# Fitting a minibinder to a charged DNA-binding domain

How do you grip a surface where flexible, positively charged side chains surround a few small greasy patches? Water already satisfies those charges, so a binder must repay whatever hydration it takes away. That was the problem at this site on a Devosia protein, the methylated-DNA-[protein]-cysteine S-methyltransferase DNA binding domain-containing protein.

Here was the target: MRYAGAMTDDSAIKNRPHRVNGVMVDQAMLLPSAEAVARQIEAVPLGETRSLAELRDNLARQYGAEATCPVTTQRMIKLVAARSVADHQAGRKALPFWRVVDPDRPNTARLPGGREFVVARRSEEKAD

And here was our first lead, a 63-residue minibinder: QNYEWTEELEELFLDNYIEFQEFLAQNPEYLELVAGDGDEHDWAKALTEFLKAKKKKKKKKKQ

The two are predicted to dock like this:
């Protein structure tokens, strides 16, 4: 089942000129869509985790950008987490966002489902 | 005090990204604030403080 198959990829790349070693270069910043973030989350195997920093690096590489905006990424995580928690509560396949957020960080407590949701889902994956 | 990540602040972030990264490297308290999974309020605080510092430097040179 395709979790993100119905979402459009509204990711944006914004270029800004910067001076690097005396040379003006354009540096591209990715503002990722919820679809782009969801696809990266789907790529994390059962029982594995990835940091948000690694997720942002993968997104930047995927889209040919120098960096991925951390605030936009966090906002997209909140959006996909809300849908994932709802899907889980309904007994549907849920996007495994718990694999990319650290349950010990304050930001995770502010996500839909809270720290408890993330800890529970991670524990289930460790138990096989 | 009450830091918000607005569209205006986002544009300033994009326009100043390289210099802002240098500011974080030179100011560990702000680097630690946003490290890992810093929320948008943490990022807004760090960027706002960078812009204040940048503005002070600009006024100093002007005089």
């Amino acid at each position: 089942m395709r979790y993100a198959g119905a979402m459009t990829d509204d990711s944006a790349i914004k270029n800004r000129p910067h001076r690097v070693n005396g040379v003006m270069v354009d540096q591209a910043m990715l503002l990722p869509s919820a679809e782009a973030v969801a696809r990266q989350i789907e790529a994390v195997p059962l029982g594995e985790t990835r940091s948000l920093a690694e997720l942002r690096d993968n997104l930047a590489r995927q889209y040919g950008a120098e960096a991925t905006c951390p605030v936009t990424t966090q906002r997209m995580i909140k959006l996909v987490a809300a849908r994932s928690v709802a899907d889980h509560q309904a007994g549907r396949k849920a996007l495994p966002f718990w694999r990319v957020v650290d349950p010990d960080r304050p930001n995770t407590a502010r996500l839909p489902g809270g720290r408890e949701f993330v800890v529970a889902r991670r524990s289930e994956e460790k138990a096989d | 005090q009450n830091y918000e990540w607005t569209e205006e602040l986002e544009e300033l972030f994009l326009d100043n990204y390289i210099e802002f990264q240098e500011f974080l490297a030179q100011n560990p308290e702000y680097l630690e604030l946003v490290a890992g999974d810093g929320d948008e309020h943490d990022w807004a605080k760090a960027l706002t403080e960078f812009l204040k510092a940048k503005k002070k430097k600009k006024k100093k040179k002007k005089q």

Every structure and binding effect here was computed, not measured, and may be mistaken. Swaps always refer to binder residues.

## Candidate 1

We began with p.Tyr17Gln + p.Asp37Tyr. Tyr17, in helix 1, lay against target Met29 and Ala67; loop residue Asp37 touched target Leu52, Arg105 and Asn107. When these swaps were made, predicted binding went far down. No reliable pose emerged, so either could have been responsible.

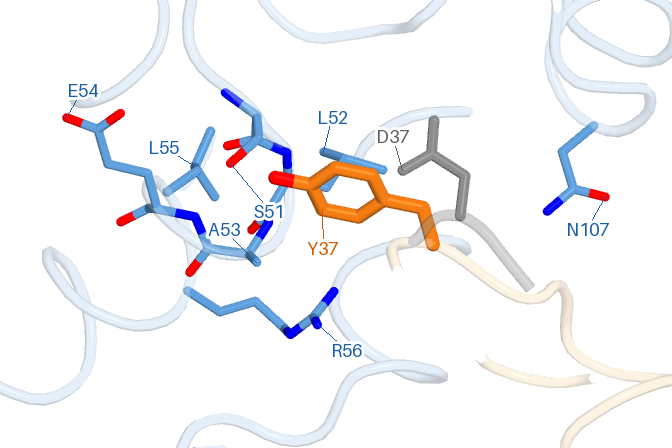
Here p.Asp37Tyr is overlaid on the lead's pose, old side chain gray and new orange, with target Leu52, Arg56 and Asn107 in blue. Dashes in these pictures mark polar contacts in a single prediction; a bond that most other predictions lack is treated as absent in the text.

## Candidate 2

Next came p.Glu11Arg + p.Phe13Asn + p.Ile18Val + p.Glu40Gln. The glutamates had paired with target Lys14, Arg16 and Arg75, while Phe13 met target Met29 and Pro70, and Ile18 target His18. Modelled binding trailed far behind the current lead's. The pose was uncertain, but removing two acids from a basic surface plausibly hurt.

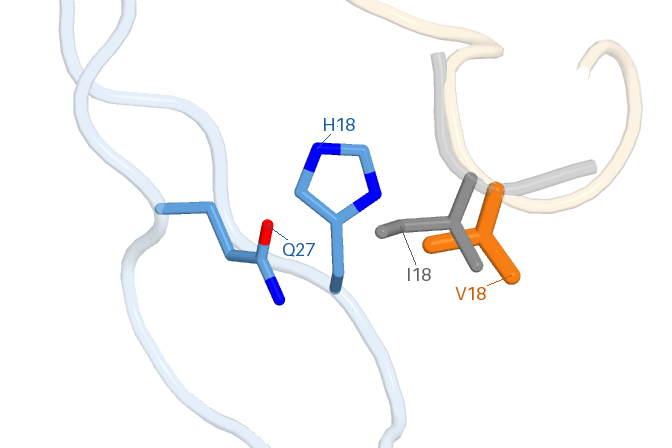
The p.Ile18Val swap is overlaid on the lead's pose beside target His18 and Gln27.

## Candidate 3

In p.Trp5Tyr + p.Gly36Asp, both positions lay in loops. Trp5 touched target Val71 and made a backbone hydrogen bond with Arg75; Gly36 grazed target Arg56. It seemed that the pair left predicted affinity about where it was, and the lead stayed.

Tyr5 kept only the valine contact. Asp36 formed a salt bridge with target Arg56 and hydrogen bonds to the Leu52 and Ala53 backbone, but losses elsewhere may have offset these gains.

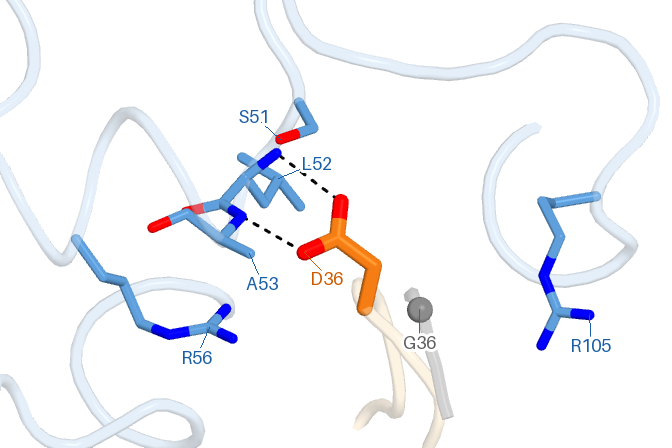
The p.Gly36Asp swap appears with target Leu52, Ala53 and Arg56.

## Candidate 4

Now consider p.Phe13Tyr + p.Asp15Gly + p.Asp37Phe + p.Asp39Ser. Phe13 rested on target Met29 and Pro70, and the aspartates met target Arg16, Arg105 and Arg110, respectively. The target was predicted to find this a much looser partner. Without a dependable pose, I can only suspect the loss of three negative charges.

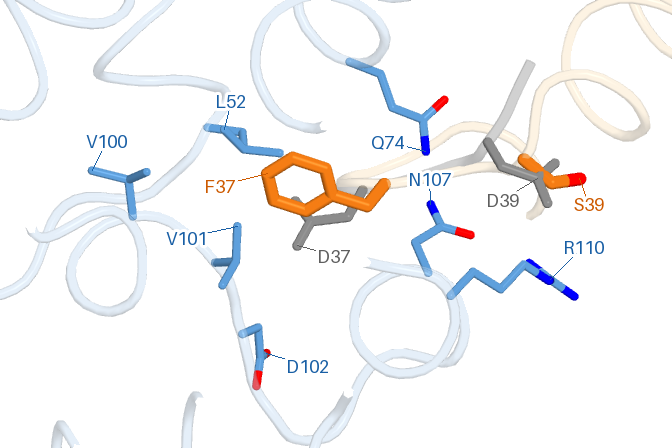
Here p.Asp37Phe + p.Asp39Ser is overlaid on the lead's pose near target Leu52, Asn107 and Arg110.

## Candidate 5

This one combined p.Glu10Phe + p.Leu14Val + p.Asp37Leu + p.Asp42Asn. Leu14 nestled against target Lys14, Arg16 and Met29, and Asp37 against target Leu52 and Arg105; the other two made little contact. Carrying these swaps, the binder was expected to attach far less firmly. Its placement was too uncertain to explain why.

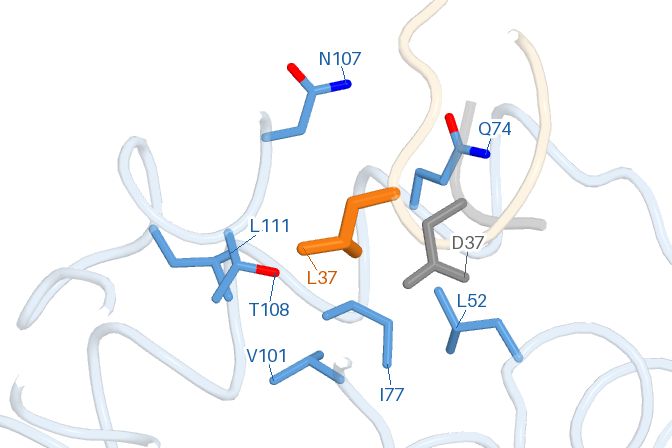
The p.Asp37Leu swap is drawn with target Leu52, Gln74 and Asn107.

## Candidate 6

With p.Trp5Tyr + p.Asp37His, the loop contacts to target Val71 and Arg105 were again in play. Once both swaps were in, computed binding fell steeply. No clear pose resulted, but Tyr5 had been tolerated in candidate 3, which cast suspicion on losing Asp37.

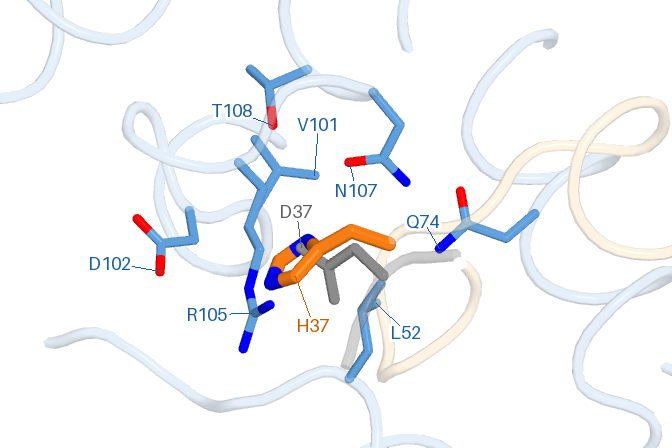
The p.Asp37His swap appears among target Leu52, Arg105 and Asn107.

## Candidate 7

Then came p.Trp5Tyr + p.Glu10Trp + p.Phe13Tyr + p.Ile18Tyr. Glu10 had skimmed target Leu31, while the other three met target Val71, Met29 and His18, respectively. Apparently the set left modelled affinity much lower. Larger side chains may have crowded helix 1, though no trustworthy pose showed this.

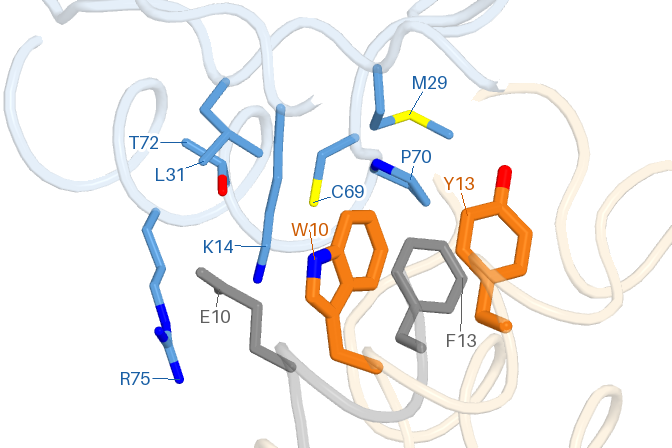
Here p.Glu10Trp + p.Phe13Tyr appears with target Met29, Leu31 and Pro70.

## Candidate 8

Take p.Trp5Thr + p.Asp15Trp + p.Tyr17Met + p.Glu40Gln. The old rings covered target Val71, Met29 and Ala67, and the acids paired with target Arg16 and Arg75. In the prediction, the target found this a far looser partner. The geometry was unresolved; giving up two salt bridges probably contributed.

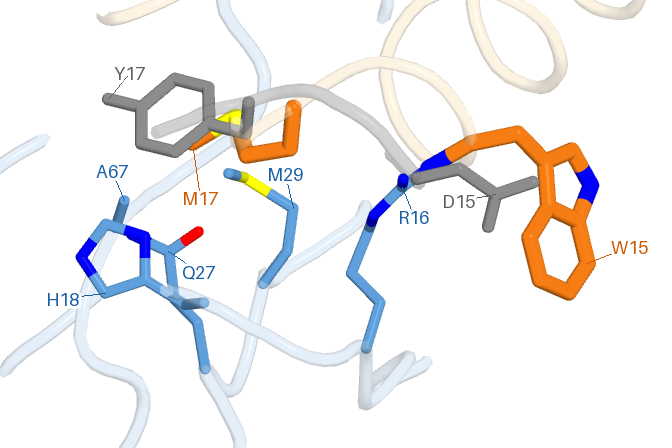
Target Arg16, Met29 and Ala67 accompany p.Asp15Trp + p.Tyr17Met.

## Candidate 9

The pair p.Tyr17Met + p.Ile18Glu changed helix 1 neighbours that touched target Met29, Ala67 and His18. So altered, the binder was expected to attach less firmly. No pose was convincing, but putting a charge at a hydrophobic contact may have been costly.

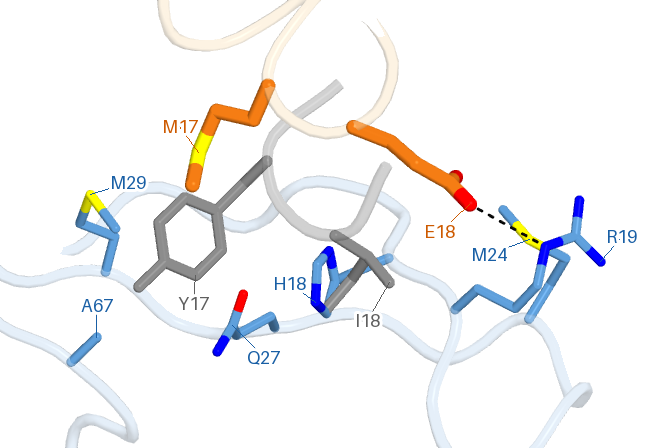
Here p.Tyr17Met + p.Ile18Glu is shown with target His18, Met29 and Ala67.

## Candidate 10

Next was p.Tyr17Ser + p.Ala35Asp. Tyr17 leaned on target Met29 and Ala67, and Ala35, in helix 2, made a backbone hydrogen bond with target Arg105. When these swaps were made, predicted binding went far up, and this became the current lead.

Ser17 hydrogen-bonded to target His18 through both backbone and side chain, and binder Ile18 now reached target Val20. Perhaps the smaller residue let helix 1 settle against the target's strand. Asp35 kept the backbone bond while placing negative charge near the arginine, so either swap could have helped.

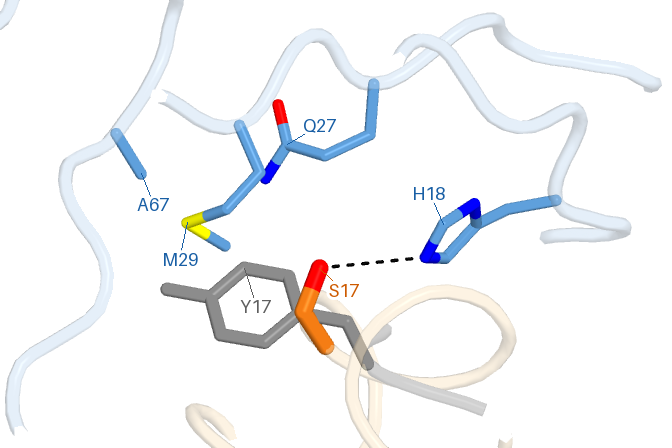
The p.Tyr17Ser swap appears with target His18, Met29 and Ala67.

## Candidate 11

Onto that lead went p.Glu10Gln + p.Glu32Leu + p.Asp42Glu + p.Trp43Tyr. Glu10 brushed target Leu31 and Thr72, and Glu32 target Arg105. In helix 3, Asp42 had no steady partner, while Trp43 covered target Pro70 and Val71. Modelled binding surpassed that of the current lead, and all four swaps were carried forward.

Leu32 now lay against target Arg105 and Pro106, Tyr43 kept the tryptophan's partners, and Gln10 and Glu42 stayed peripheral. Leucine suits a proline ring and an arginine's hydrocarbon stem, a plausible explanation, although that swap was never tested alone.

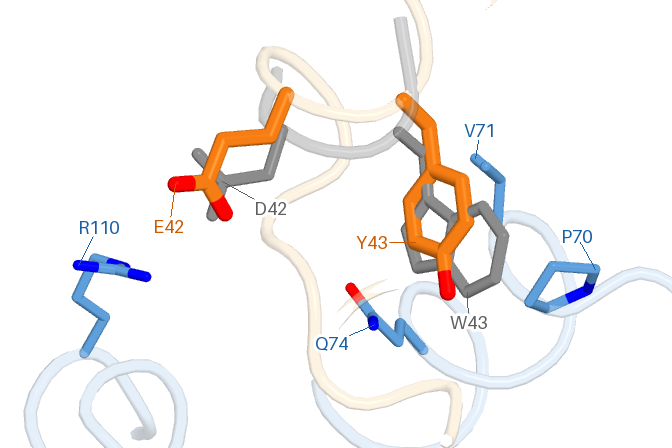
Here p.Asp42Glu + p.Trp43Tyr is drawn with target Pro70, Val71 and Arg110.

## Candidate 12

Now consider p.Glu7Lys + p.Gln10Leu + p.Ser17Lys + p.Ile18Leu. The first two positions hardly engaged; Ser17 bonded to target His18, and Ile18 sat among target His18, Val20, Val25 and Gln27. These swaps seemed to leave predicted affinity far lower. No firm pose emerged, but the basic surface may have repelled the added lysines.

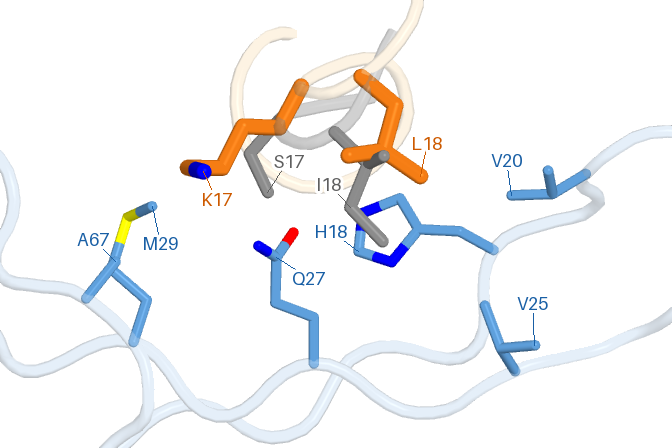
Target His18, Val20 and Val25 accompany p.Ser17Lys + p.Ile18Leu.

## Candidate 13

The set p.Ser17Tyr + p.Leu32Glu + p.Glu42Asp + p.Tyr43Trp restored four starting residues. Ser17 had held target His18, Leu32 target Arg105 and Pro106, and Tyr43 target Pro70 and Val71; Glu42 was free. The target was predicted to find this a much looser partner.

Tyr17 regained its old packing but lacked serine's side-chain hydrogen bond, and Glu32 made no steady contact. Asp35 remained yet lost its salt bridge to target Arg105, suggesting that this pairing depended on its surroundings.

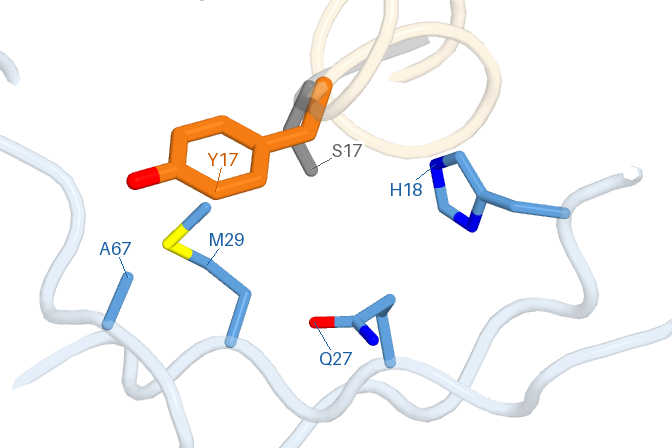
The p.Ser17Tyr swap is shown beside target His18, Met29 and Ala67.

## Candidate 14

In p.Leu14Val + p.Asp37Asn, the leucine had touched target Lys14, Arg16, His18 and Met29, and the aspartate had paired with target Arg105. Carrying both swaps, the binder was expected to hold far less firmly.

Val14 kept the packing partners, but binder positions 14 and 17 lost their hydrogen bonds to target His18. Neutral Asn37 touched the arginine without a salt bridge. Similar side chains, it appeared, could preserve packing while losing polar interactions.

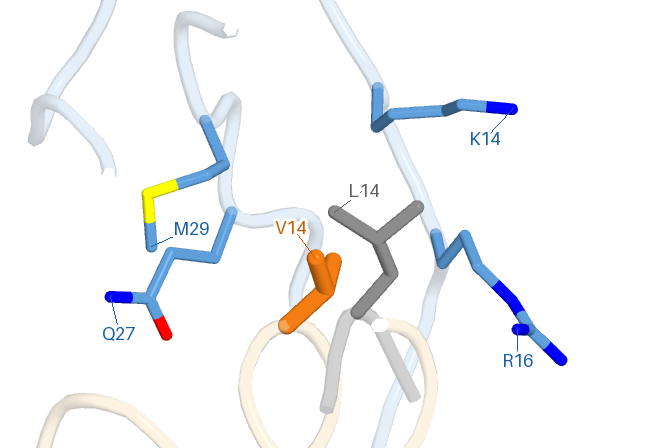
The p.Leu14Val swap appears with target Lys14, Arg16 and Met29.

## Candidate 15

Then came p.Asn16Thr + p.Ile18Ser. Asn16 only grazed target His18, whereas Ile18 covered the patch around target Val20 and Val25. With these swaps made, computed binding dropped sharply.

Ser18 touched only target His18, and the hydrogen bonds to that histidine from binder Leu14 and Ser17 vanished. Isoleucine's greasy bulk had probably helped hold them in register.

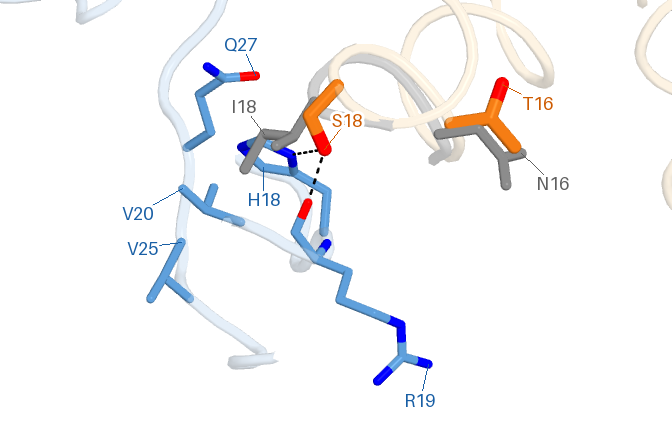
Here p.Asn16Thr + p.Ile18Ser appears with target His18, Val20 and Val25.

## Candidate 16

This one carried p.Glu11Asp + p.Ile18Glu + p.Asp39Pro + p.Glu40Asp. The original acids paired with target Arg16, Arg110 and Arg75, respectively, and Ile18 occupied the valine patch. Predicted binding lagged far behind the current lead's. The pose was unreliable, but shortened acids might have fallen short of their partners, and glutamate is a poor match for valines.

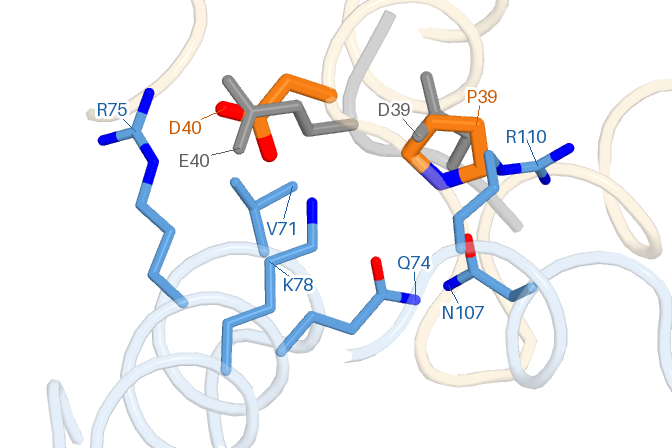
Here p.Asp39Pro + p.Glu40Asp is overlaid on the lead's pose near target Arg75 and Arg110.

## Candidate 17

Take p.Ser17Thr + p.Glu19Arg + p.Asp39Met + p.Glu40Asp. Ser17 bonded to target His18, Glu19 brushed target Arg19, and the other acids paired with target Arg110 and Arg75. The combination appeared to leave modelled affinity much lower. With no settled pose, poorer charge matching was only a likely reason.

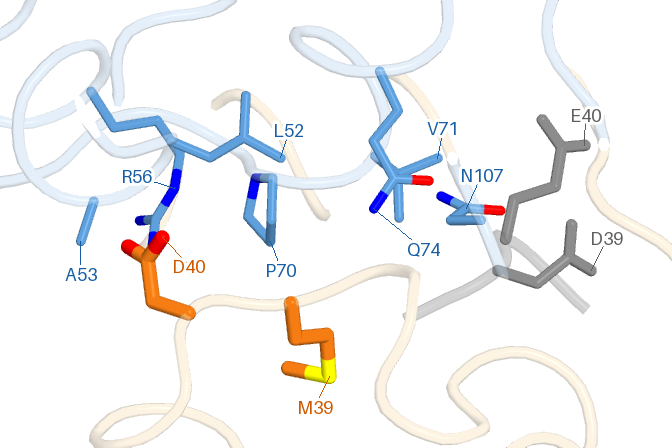
Here p.Asp39Met + p.Glu40Asp is overlaid on the lead's pose with target Arg56, Val71 and Gln74.

## Candidate 18

Next was p.Glu11Asp + p.Ser17Tyr + p.Leu32Phe + p.Tyr43Phe, at positions touching target Arg16, His18, Pro106 and Pro70, respectively. The target was expected to find this a far looser partner.

Asp11 still made salt bridges, and Phe43 kept its packing. However, Tyr17 traded the histidine hydrogen bonds for contact with target Ala67, and Phe32 merely skimmed target Arg105, making those two rings the likelier culprits.

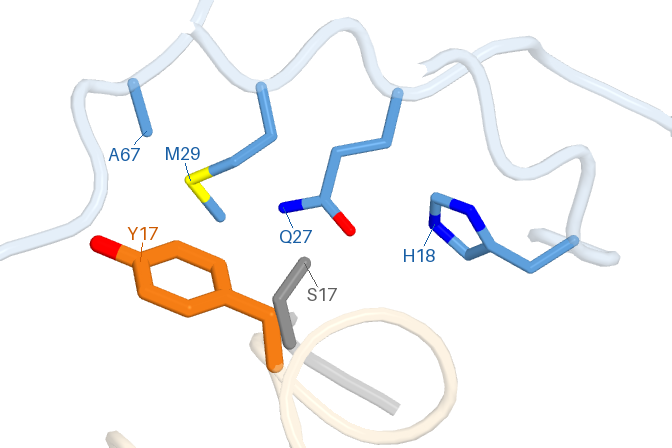
Target His18, Gln27 and Ala67 accompany p.Ser17Tyr.

## Candidate 19

In p.Glu11Ile + p.Tyr43Phe, the glutamate had paired with target Arg16, and the tyrosine had covered target Pro70 and Val71. Bearing these swaps, the binder was predicted to attach much less firmly.

Ile11 scarcely reached the arginine, Phe43 kept only the proline, and the hydrogen bonds to target His18 disappeared. The salt bridge may have steadied helix 1, though the missing hydroxyl could also have mattered.

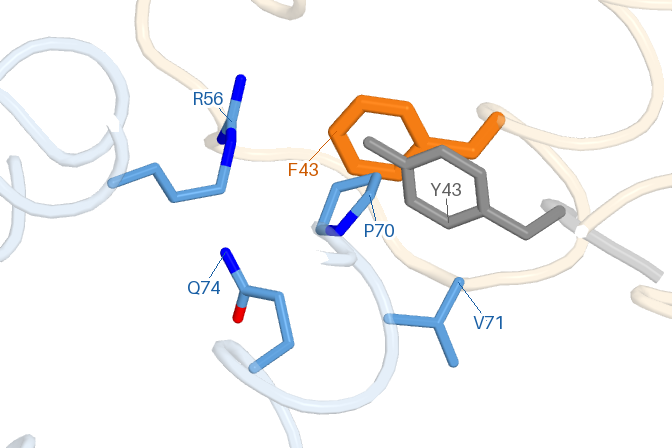
The p.Tyr43Phe swap is drawn with target Pro70 and Val71.

## What the predictions favored

The best design was candidate 11, carrying p.Glu10Gln + p.Tyr17Ser + p.Glu32Leu + p.Ala35Asp + p.Asp42Glu + p.Trp43Tyr. Its interface was confidently modelled, and its predicted binding far exceeded the starting design's.

Its sequence was: QNYEWTEELQELFLDNSIEFQEFLAQNPEYLLLVDGDGDEHEYAKALTEFLKAKKKKKKKKKQ

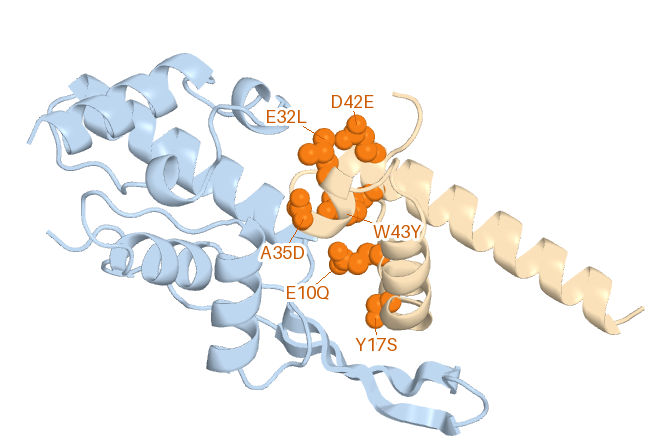
The whole complex shows the target in pale blue and the binder in pale orange, with side chains changed from the start as orange spheres.

So what did this target want? Because swaps always came in groups, the lessons for single positions are inferences. The predictions favored acids facing the target's arginines: binder Glu11 and Asp15 for Arg16, Asp35 and Asp37 for Arg105, Asp39 for Arg110, and Glu40 for Arg75.

On helix 1, they favored a small hydrogen-bonding serine at 17 beside target His18, flanked by hydrophobic Phe13, Leu14 and Ile18. Elsewhere, they favored leucine at 32 against target Arg105 and Pro106, and aromatic rings at 5 and 43 around target Val71.

They disfavored combinations that removed interface acids, especially Asp37, added positive charge, put bulk back at 17, shortened Leu14 or made position 18 polar. Several poor candidates lost the hydrogen bonds to target His18 with binder Ser17 still in place, so the residues that position the serine looked as worth protecting as the serine itself.